# Side-chain replacements in a minibinder against a Micromonospora kinase

A tryptophan marked the binding site on this Micromonospora kinase, lying on a largely helical face among leucines, isoleucines and arginines. The starting design, a 76-residue minibinder, laid its strands and loops across that face. All structures and binding effects described here were predicted by computation, and none is an experimental finding.

Target sequence: MGRPTLFLTVGLPCTGKTTAARHIETAHDALRLTKDEWVKALYGPGNPPLAGAVIEGRLIQIGLRALELGTNVVLDFGLWSRDERSALRRASADLGARVELHYFTLTPSEQRRRRDRRQADAPHTTWPMSDGELAGWAAGLDVPTPGELDGSEPLDAPPAGFPTWHAWREHRWPPSAH

Starting binder sequence: GIEFRPLDEVEYGGRRYRAPVTEFRNADGRLFAALIVIPTDDDDDAKARVYFRPFNDDDDDDDLDDFLRDAIAAIR

This is the structural model for those sequences.
């Protein structure tokens, strides 16, 4: 078995990210870690939004262990921050694994066009979304550069105050309590 | 992962837990289980813990139940 791959699905809502994660699972025999499924199972109906960072950290722990054992993994969280992606690229490299970023996006005009088409095609089952709401979601995403996507760009140094990406990762996704 | 199995709440030592589990195979084809366990009556999600166990082909539901009990005991 060759080097395993960590697949990172990156994207805003309504971009087909989870559908692609399911395809990766089948095509590459990957362990698929979709945050929404785990939050629903852990907290029951109502899928509370409060568990995000801790549960993401637990799923990263599972994913990195599976990678270490030689299993392909897909993390299906959103991963809007470049720092989050850099931390995972560092962790994967330390395990000798490959990383593939799969970016699911539309340009703002494409996203507006898809929104308008959905509203026209299924007006009773879709929400109208304002241009302001779309812009707000887009402003929260660090858009991957082409060099980040194809791996040619050197990995960033950790942010100020963090001597390693490991330290940053433990701050962003806190470990289990004692 | 090949399968995702949310478990019903289980009771241990007077406390209730949820422990969804997933299974995967490593590079050699060996089956593993991973779960996250949390007490259902605790607001502190920082206590959510991850456990791993390899499985043999002849392991059954009783072996999974023992794994769950061991994981719960470890967080007490």
């Amino acid at each position: 078995m060759g080097r395993p791959t960590l697949f990172l699905t990156v994207g805003l809502p309504c971009t087909g990210k989870t559908t692609a994660a399911r395809h990766i699972e089948t095509a590459h025999d990957a362990l698929r870690l979709t945050k929404d499924e785990w939050v629903k199972a852990l907290y029951g109906p109502g899928n509370p939004p409060l568990a995000g960072a801790v549960i993401e950290g637990r799923l990263i722990q599972i994913g990195l262990r599976a990678l270490e054992l030689g299993t392909n993994v897909v993390l299906d969280f959103g991963l809007w921050s470049r720092d989050e992606r850099s931390a995972l690229r560092r962790a994967s490299a330390d395990l000798g694994a490959r990383v593939e970023l799969h970016y699911f996006t539309l340009t703002p005009s494409e996203q507006r066009r898809r929104r308008d088409r959905r509203q026209a095609d299924a007006p009773h089952t879709t929400w109208p979304m304002s241009d302001g709401e779309l812009a707000g979601w887009a402003a929260g995403l660090d858009v991957p550069t082409p060099g980040e996507l194809d791996g040619s760009e050197p990995l960033d140094a950790p942010p100020a105050g963090f001597p390693t990406w490991h330290a940053w990762r433990e701050h962003r996704w806190p470990p289990s309590a004692h | 992962g090949i399968e995702f199995r949310p478990l019903d709440e289980v009771e241990y030592g007077g406390r209730r837990y949820r422990a969804p589990v997933t299974e995967f195979r490593n590079a050699d084809g060996r089956l593993f289980a991973a779960l996250i366990v949390i007490p259902t009556d605790d607001d502190d999600d920082a206590k959510a813990r991850v456990y791993f166990r390899p499985f043999n082909d002849d392991d059954d539901d009783d072996d999974l139940d023992d794994f769950l009990r061991d994981a719960i005991a470890a967080i007490r």

Each mutant was built on and compared with the template, meaning the best design up to that point.

## D45P

Binder Asp45 sat in a loop against the target's Tyr43 and Val54. With D45P, predicted binding went up. The proline touched target Pro48, Ala51 and Val54, while binder Ile36 and Ile38 added contacts and Arg18 gained a hydrogen bond. A rigid, uncharged ring probably suited this nonpolar patch better than a carboxylate. This mutant became the template.

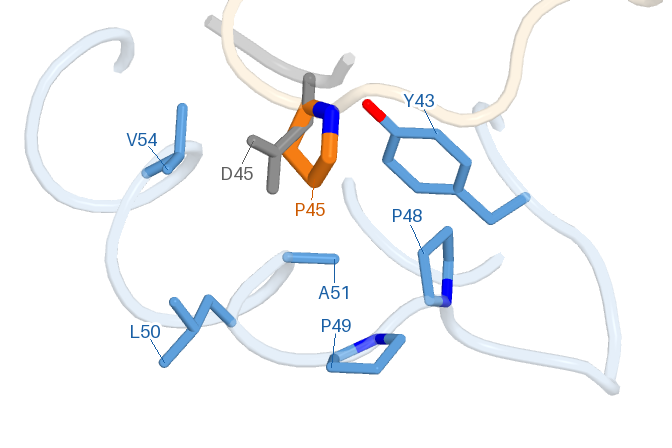
D45P near target Tyr43, Pro48, Ala51 and Val54, with the old side chain gray, the new one orange and target residues blue. Dashes in these pictures mark polar contacts in a single prediction; the discussion ignores those that don't recur across predictions.

## F4I + R25Y

Binder Phe4, on the first strand, rested on target Glu37, Trp38 and Ala41, and the backbone of Arg25, on the fourth, hydrogen-bonded to target Thr71. Predicted affinity after F4I + R25Y: sharply reduced. The binder could not be placed reliably, leaving it unclear whether the smaller side chain or the new aromatic ring was responsible.

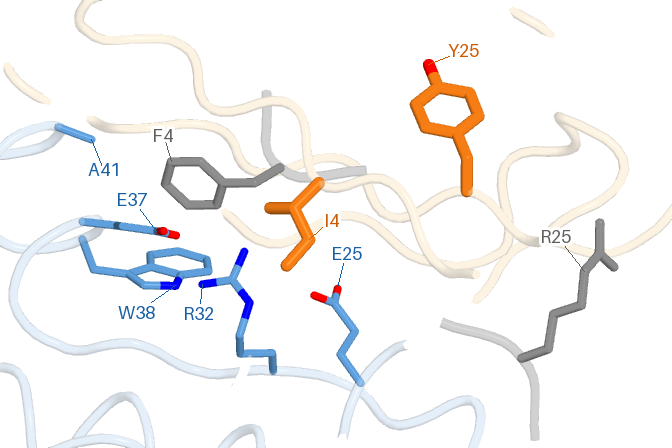
F4I + R25Y laid onto the template's pose, near target Glu25, Arg32, Glu37, Trp38 and Ala41.

## I36K

Binder Ile36, on the fifth strand, nestled among target Trp38, Leu42, Ile55, Arg58, Leu59 and Ile62. Upon I36K, the complex was predicted to form far less readily. No dependable arrangement emerged. Lysine would presumably have buried a positive charge in a greasy pocket, next to an arginine.

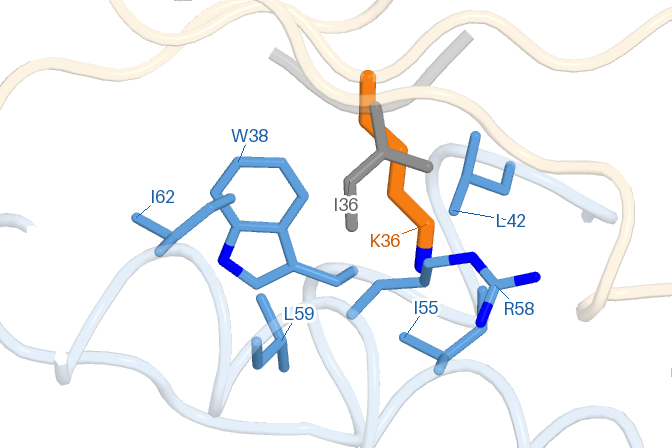
I36K superimposed on the template's pose, among target Trp38, Leu42, Arg58 and Ile62.

## T22I + P45D

Binder Thr22, on the fourth strand, touched target Leu31 and Trp38, and Pro45 met target Pro48, Ala51 and Val54. Where T22I + P45D was made, computed affinity fell steeply, and the binding geometry became uncertain. Restoring the less favored aspartate probably contributed, but the effect of T22I was not isolated.

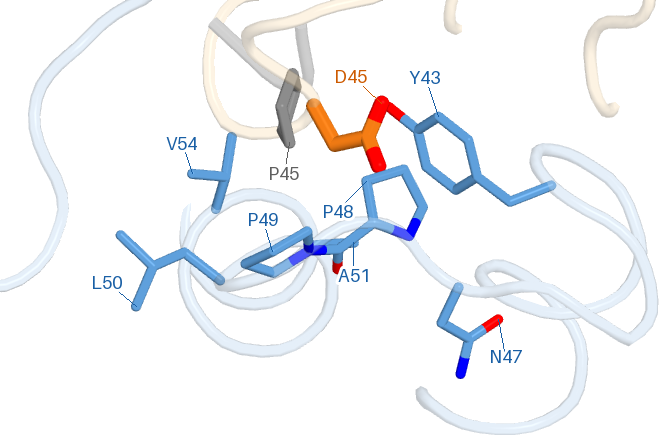
P45D laid onto the template's pose, beside target Tyr43, Pro48, Ala51 and Val54.

## R25F

Binder Arg25, whose backbone bonded to target Thr71, was here replaced alone. With R25F, modelled binding went down a long way, and no trustworthy complex resulted. The contacts did not explain this, since phenylalanine offers the same backbone. The result did suggest that the aromatic ring in R25Y could have accounted for that earlier loss.

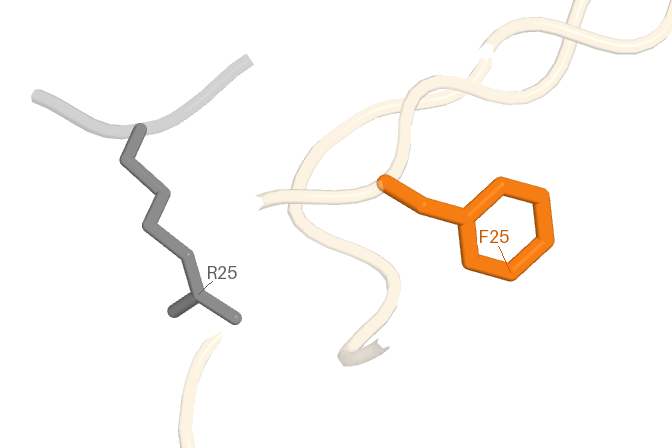
R25F superimposed on the template's pose, with no target residue near enough to draw.

## A48W + F52W

The backbone of binder Ala48, in a loop, hydrogen-bonded to target Arg58, while Phe52, on the sixth strand, leaned on target Arg65. Expected affinity after A48W + F52W: greatly reduced. The binder sat differently, with Trp48 against target Tyr43 and Trp52 against target Arg58, Gln61 and Ile62, hydrogen-bonding to the glutamine. One or both rings may have been too large for the original fit.

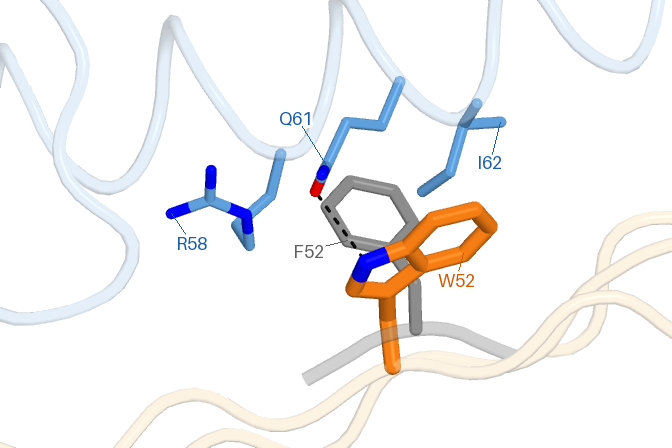
F52W near target Arg58, Gln61 and Ile62, with the old binder laid onto the new pose.

## F4L + A48I

Binder Phe4 covered target Glu37, Trp38 and Ala41, and Ala48 held its backbone bond to target Arg58. Upon F4L + A48I, the modelled complex formed much less readily, and its structure was left in doubt. Crowding at binder position 48 would fit both this mutant and the preceding one, although neither tested it alone.

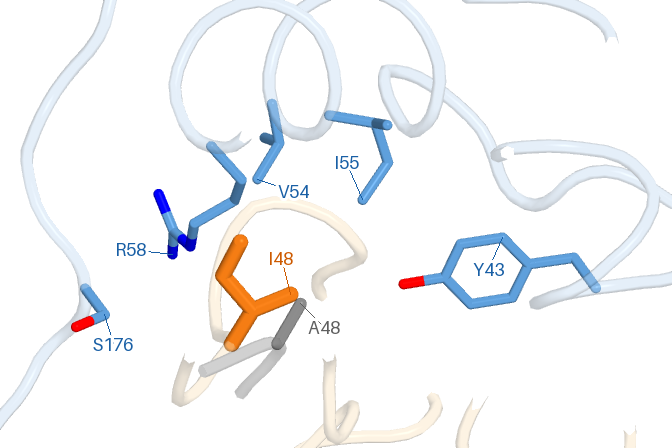
A48I laid onto the template's pose, near target Tyr43, Val54, Ile55 and Arg58.

## I2S + D59V

Binder Ile2, in the N-terminal loop, touched target Leu31, whereas Asp59, in another loop, had no lasting contact with the target. Where I2S + D59V was made, predicted affinity climbed. Ser2 stayed against Leu31 and hydrogen-bonded to target Glu25 and the backbone of Arg32. Binder Gly1 and Asn26 gained hydrogen bonds as Arg25 and Ala27 lost theirs.

A small hydroxyl side chain plausibly suited this polar rim, though an indirect effect of Val59 could not be excluded. Both replacements joined D45P in the template.

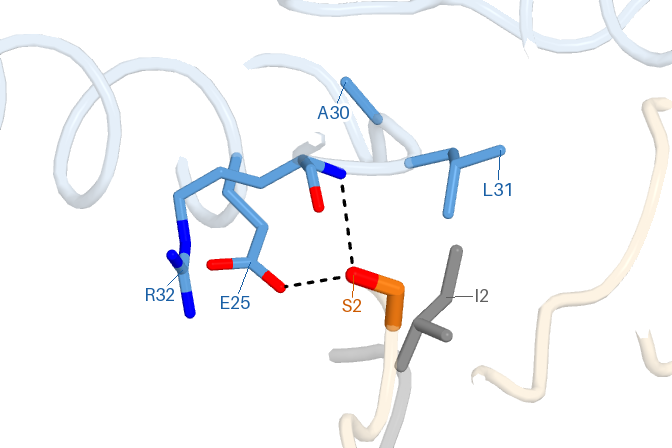
I2S beside target Glu25, Ala30, Leu31 and Arg32.

## F32L + A34Y

On the binder's fifth strand, Phe32 met target Leu69 and Ala34 met target Ile62. With F32L + A34Y, computed binding dropped heavily. Leu32 lay against target Ala66 and Thr71, Tyr34 reached target Leu31, Trp38 and Ile62, and binder Phe24 traded target Ala66 for Asp29 and Ala30. The tyrosine may have crowded its neighbors, or the lost cover over Leu69 may have mattered.

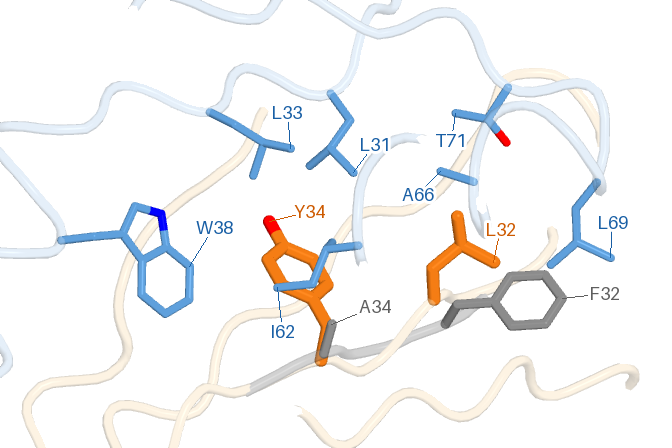
F32L + A34Y among target Leu31, Trp38, Ile62, Ala66, Leu69 and Thr71.

## R18N + A46L

Binder Arg18, on the third strand, touched target Leu42 and hydrogen-bonded to its backbone, while loop residue Ala46 bonded through its own backbone to target Arg58. Predicted affinity after R18N + A46L: essentially unchanged. Those interactions all survived, and Leu46 added contact with target Val54 and Pro174 and a backbone bond to Ala177. The extra contacts brought no evident net benefit, and the template was kept.

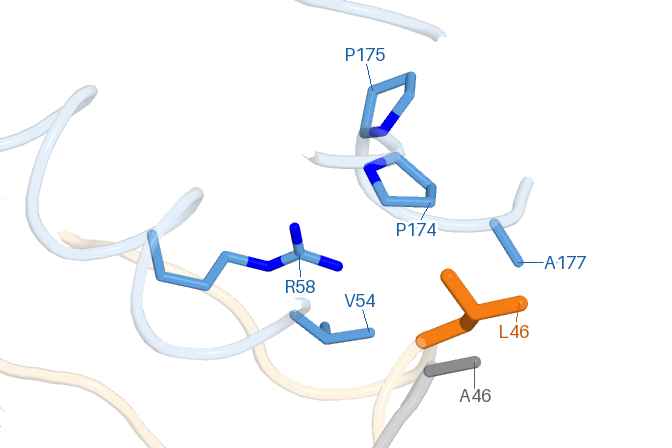
A46L near target Val54, Arg58, Pro174 and Ala177.

## I36R + P45I

Binder Ile36 filled the pocket formed by target Trp38, Leu42, Arg58, Leu59 and Ile62, and Pro45 touched target Ala51 and Val54. Upon I36R + P45I, the complex was expected to form far less readily. Arg36 made no persistent target contact, Ile45 met target Tyr43 and Val54, and binder Ile38 lost touch with target Leu42. Given the I36K result, charge at the pocket was the likelier cause.

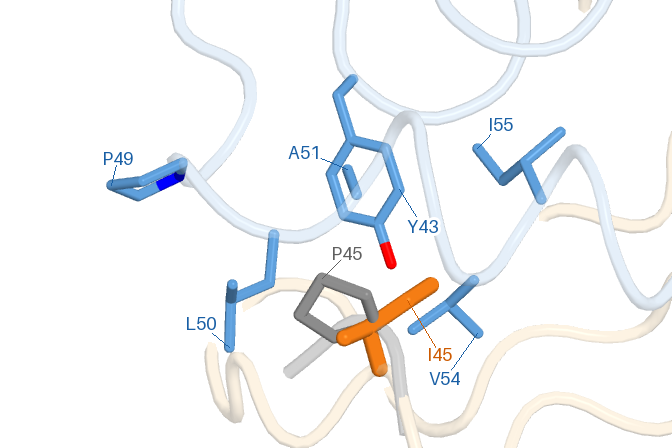
P45I beside target Tyr43, Ala51, Val54 and Ile55.

## F4V

In this template, binder Phe4 lay against target Glu37 and Trp38. Where F4V was made, modelled affinity was roughly preserved. Valine reached both residues, with some reshuffling of contacts elsewhere, so the aromatic ring appeared dispensable. That cast suspicion on the partners of F4I and F4L, although those mutants came from an earlier template. F4V was not carried forward.

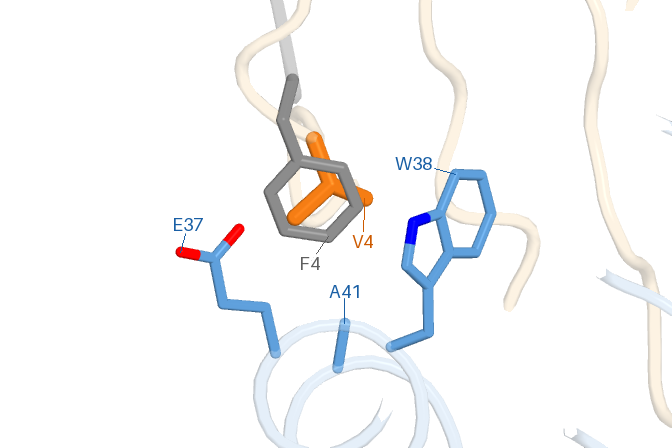
F4V against target Glu37, Trp38 and Ala41.

## P6W + I36F

Binder Pro6, in a loop, only grazed target Ala41, while Ile36 occupied the pocket beside target Trp38. With P6W + I36F, predicted binding went down markedly. Trp6 found no stable partner on the target. Phe36 stayed in the pocket but exchanged target Ile62 for Ile55, and binder Ile38 left target Leu42. The flat ring may have fitted poorly, or removing proline may have unsettled the binder's loop.

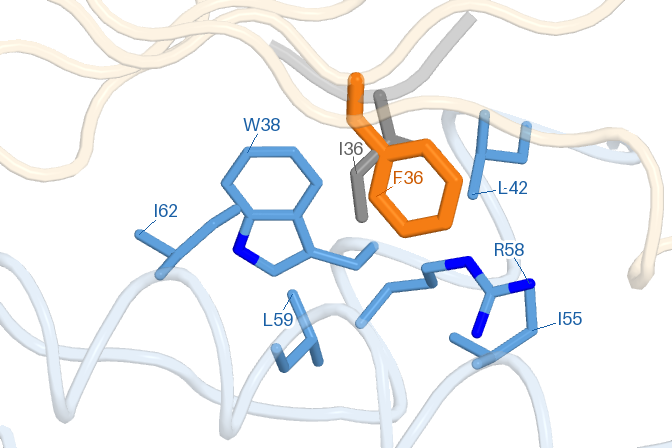
I36F among target Trp38, Leu42, Ile55, Arg58 and Leu59.

## A27S + A48P

In the binder's loops, Ala27 brushed target Gly70 and Ala48 bonded through its backbone to target Arg58. Computed affinity after A27S + A48P: about the same. Ser27 hydrogen-bonded to Gly70, and Pro48 settled against target Val54, Ile55 and Arg58. However, binder Pro45 lost its packing and Ala46 its bond to Arg58, so gains and losses may have cancelled. The template stood.

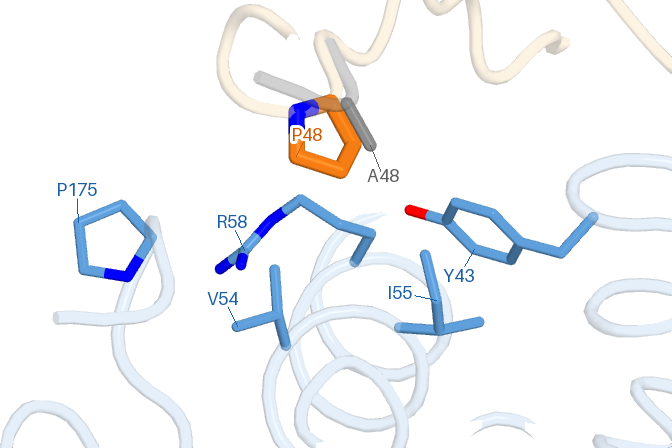
A48P near target Tyr43, Val54, Ile55 and Arg58.

## F52D

Binder Phe52 rested on target Arg65 and Leu69. Upon F52D, the complex was predicted to form about as readily. Asp52 made a salt bridge with Arg65, and binder Phe24 regained contact with Leu69, which together may have offset the missing ring. The replacement was not adopted.

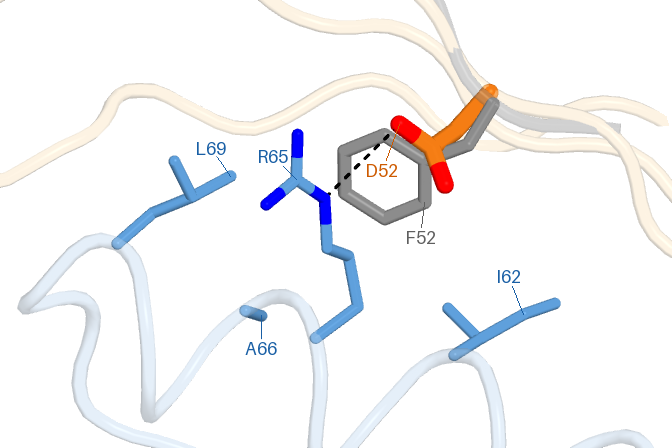
F52D beside target Ile62, Arg65, Ala66 and Leu69.

## I2S + D45P + D59V in the whole complex

The best design of the series carried I2S + D45P + D59V. Its predicted binding was far better than that of the starting design, and its interface was modelled with confidence.

Final binder sequence: GSEFRPLDEVEYGGRRYRAPVTEFRNADGRLFAALIVIPTDDDDPAKARVYFRPFNDDVDDDDLDDFLRDAIAAIR

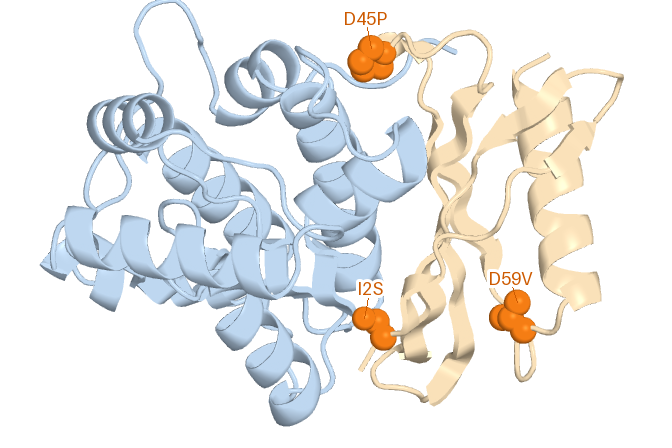
The whole final complex, with the target pale blue, the binder pale orange and side chains that differ from the start as orange spheres.

## What the target wanted from a binder

The predictions favored a nonpolar center built around binder Ile36, in the pocket lined by target Trp38, Leu42, Leu59 and Ile62. Binder Pro20, Thr22, Phe24, Phe32, Ala34, Ile38 and Val50 completed that surface, although none was varied alone.

At the edges, they favored proline over aspartate at binder position 45, facing target Ala51 and Val54, and a small hydrogen-bonding serine at position 2, tested only together with Val59. Position 48 accepted the compact alanine or proline beside target Arg58. Other binder positions allowed some latitude: phenylalanine or valine at 4, a ring or a salt-bridging acid at 52, and the paired replacements at 18 and 46.

The clearest things to avoid were a positive charge at binder position 36 and an aromatic ring in place of Arg25. Mutants with bulky residues at 34 or 48, phenylalanine at 36 or isoleucine at 22 were also predicted to bind much more weakly, but each carried a second replacement, so those cautions remained provisional.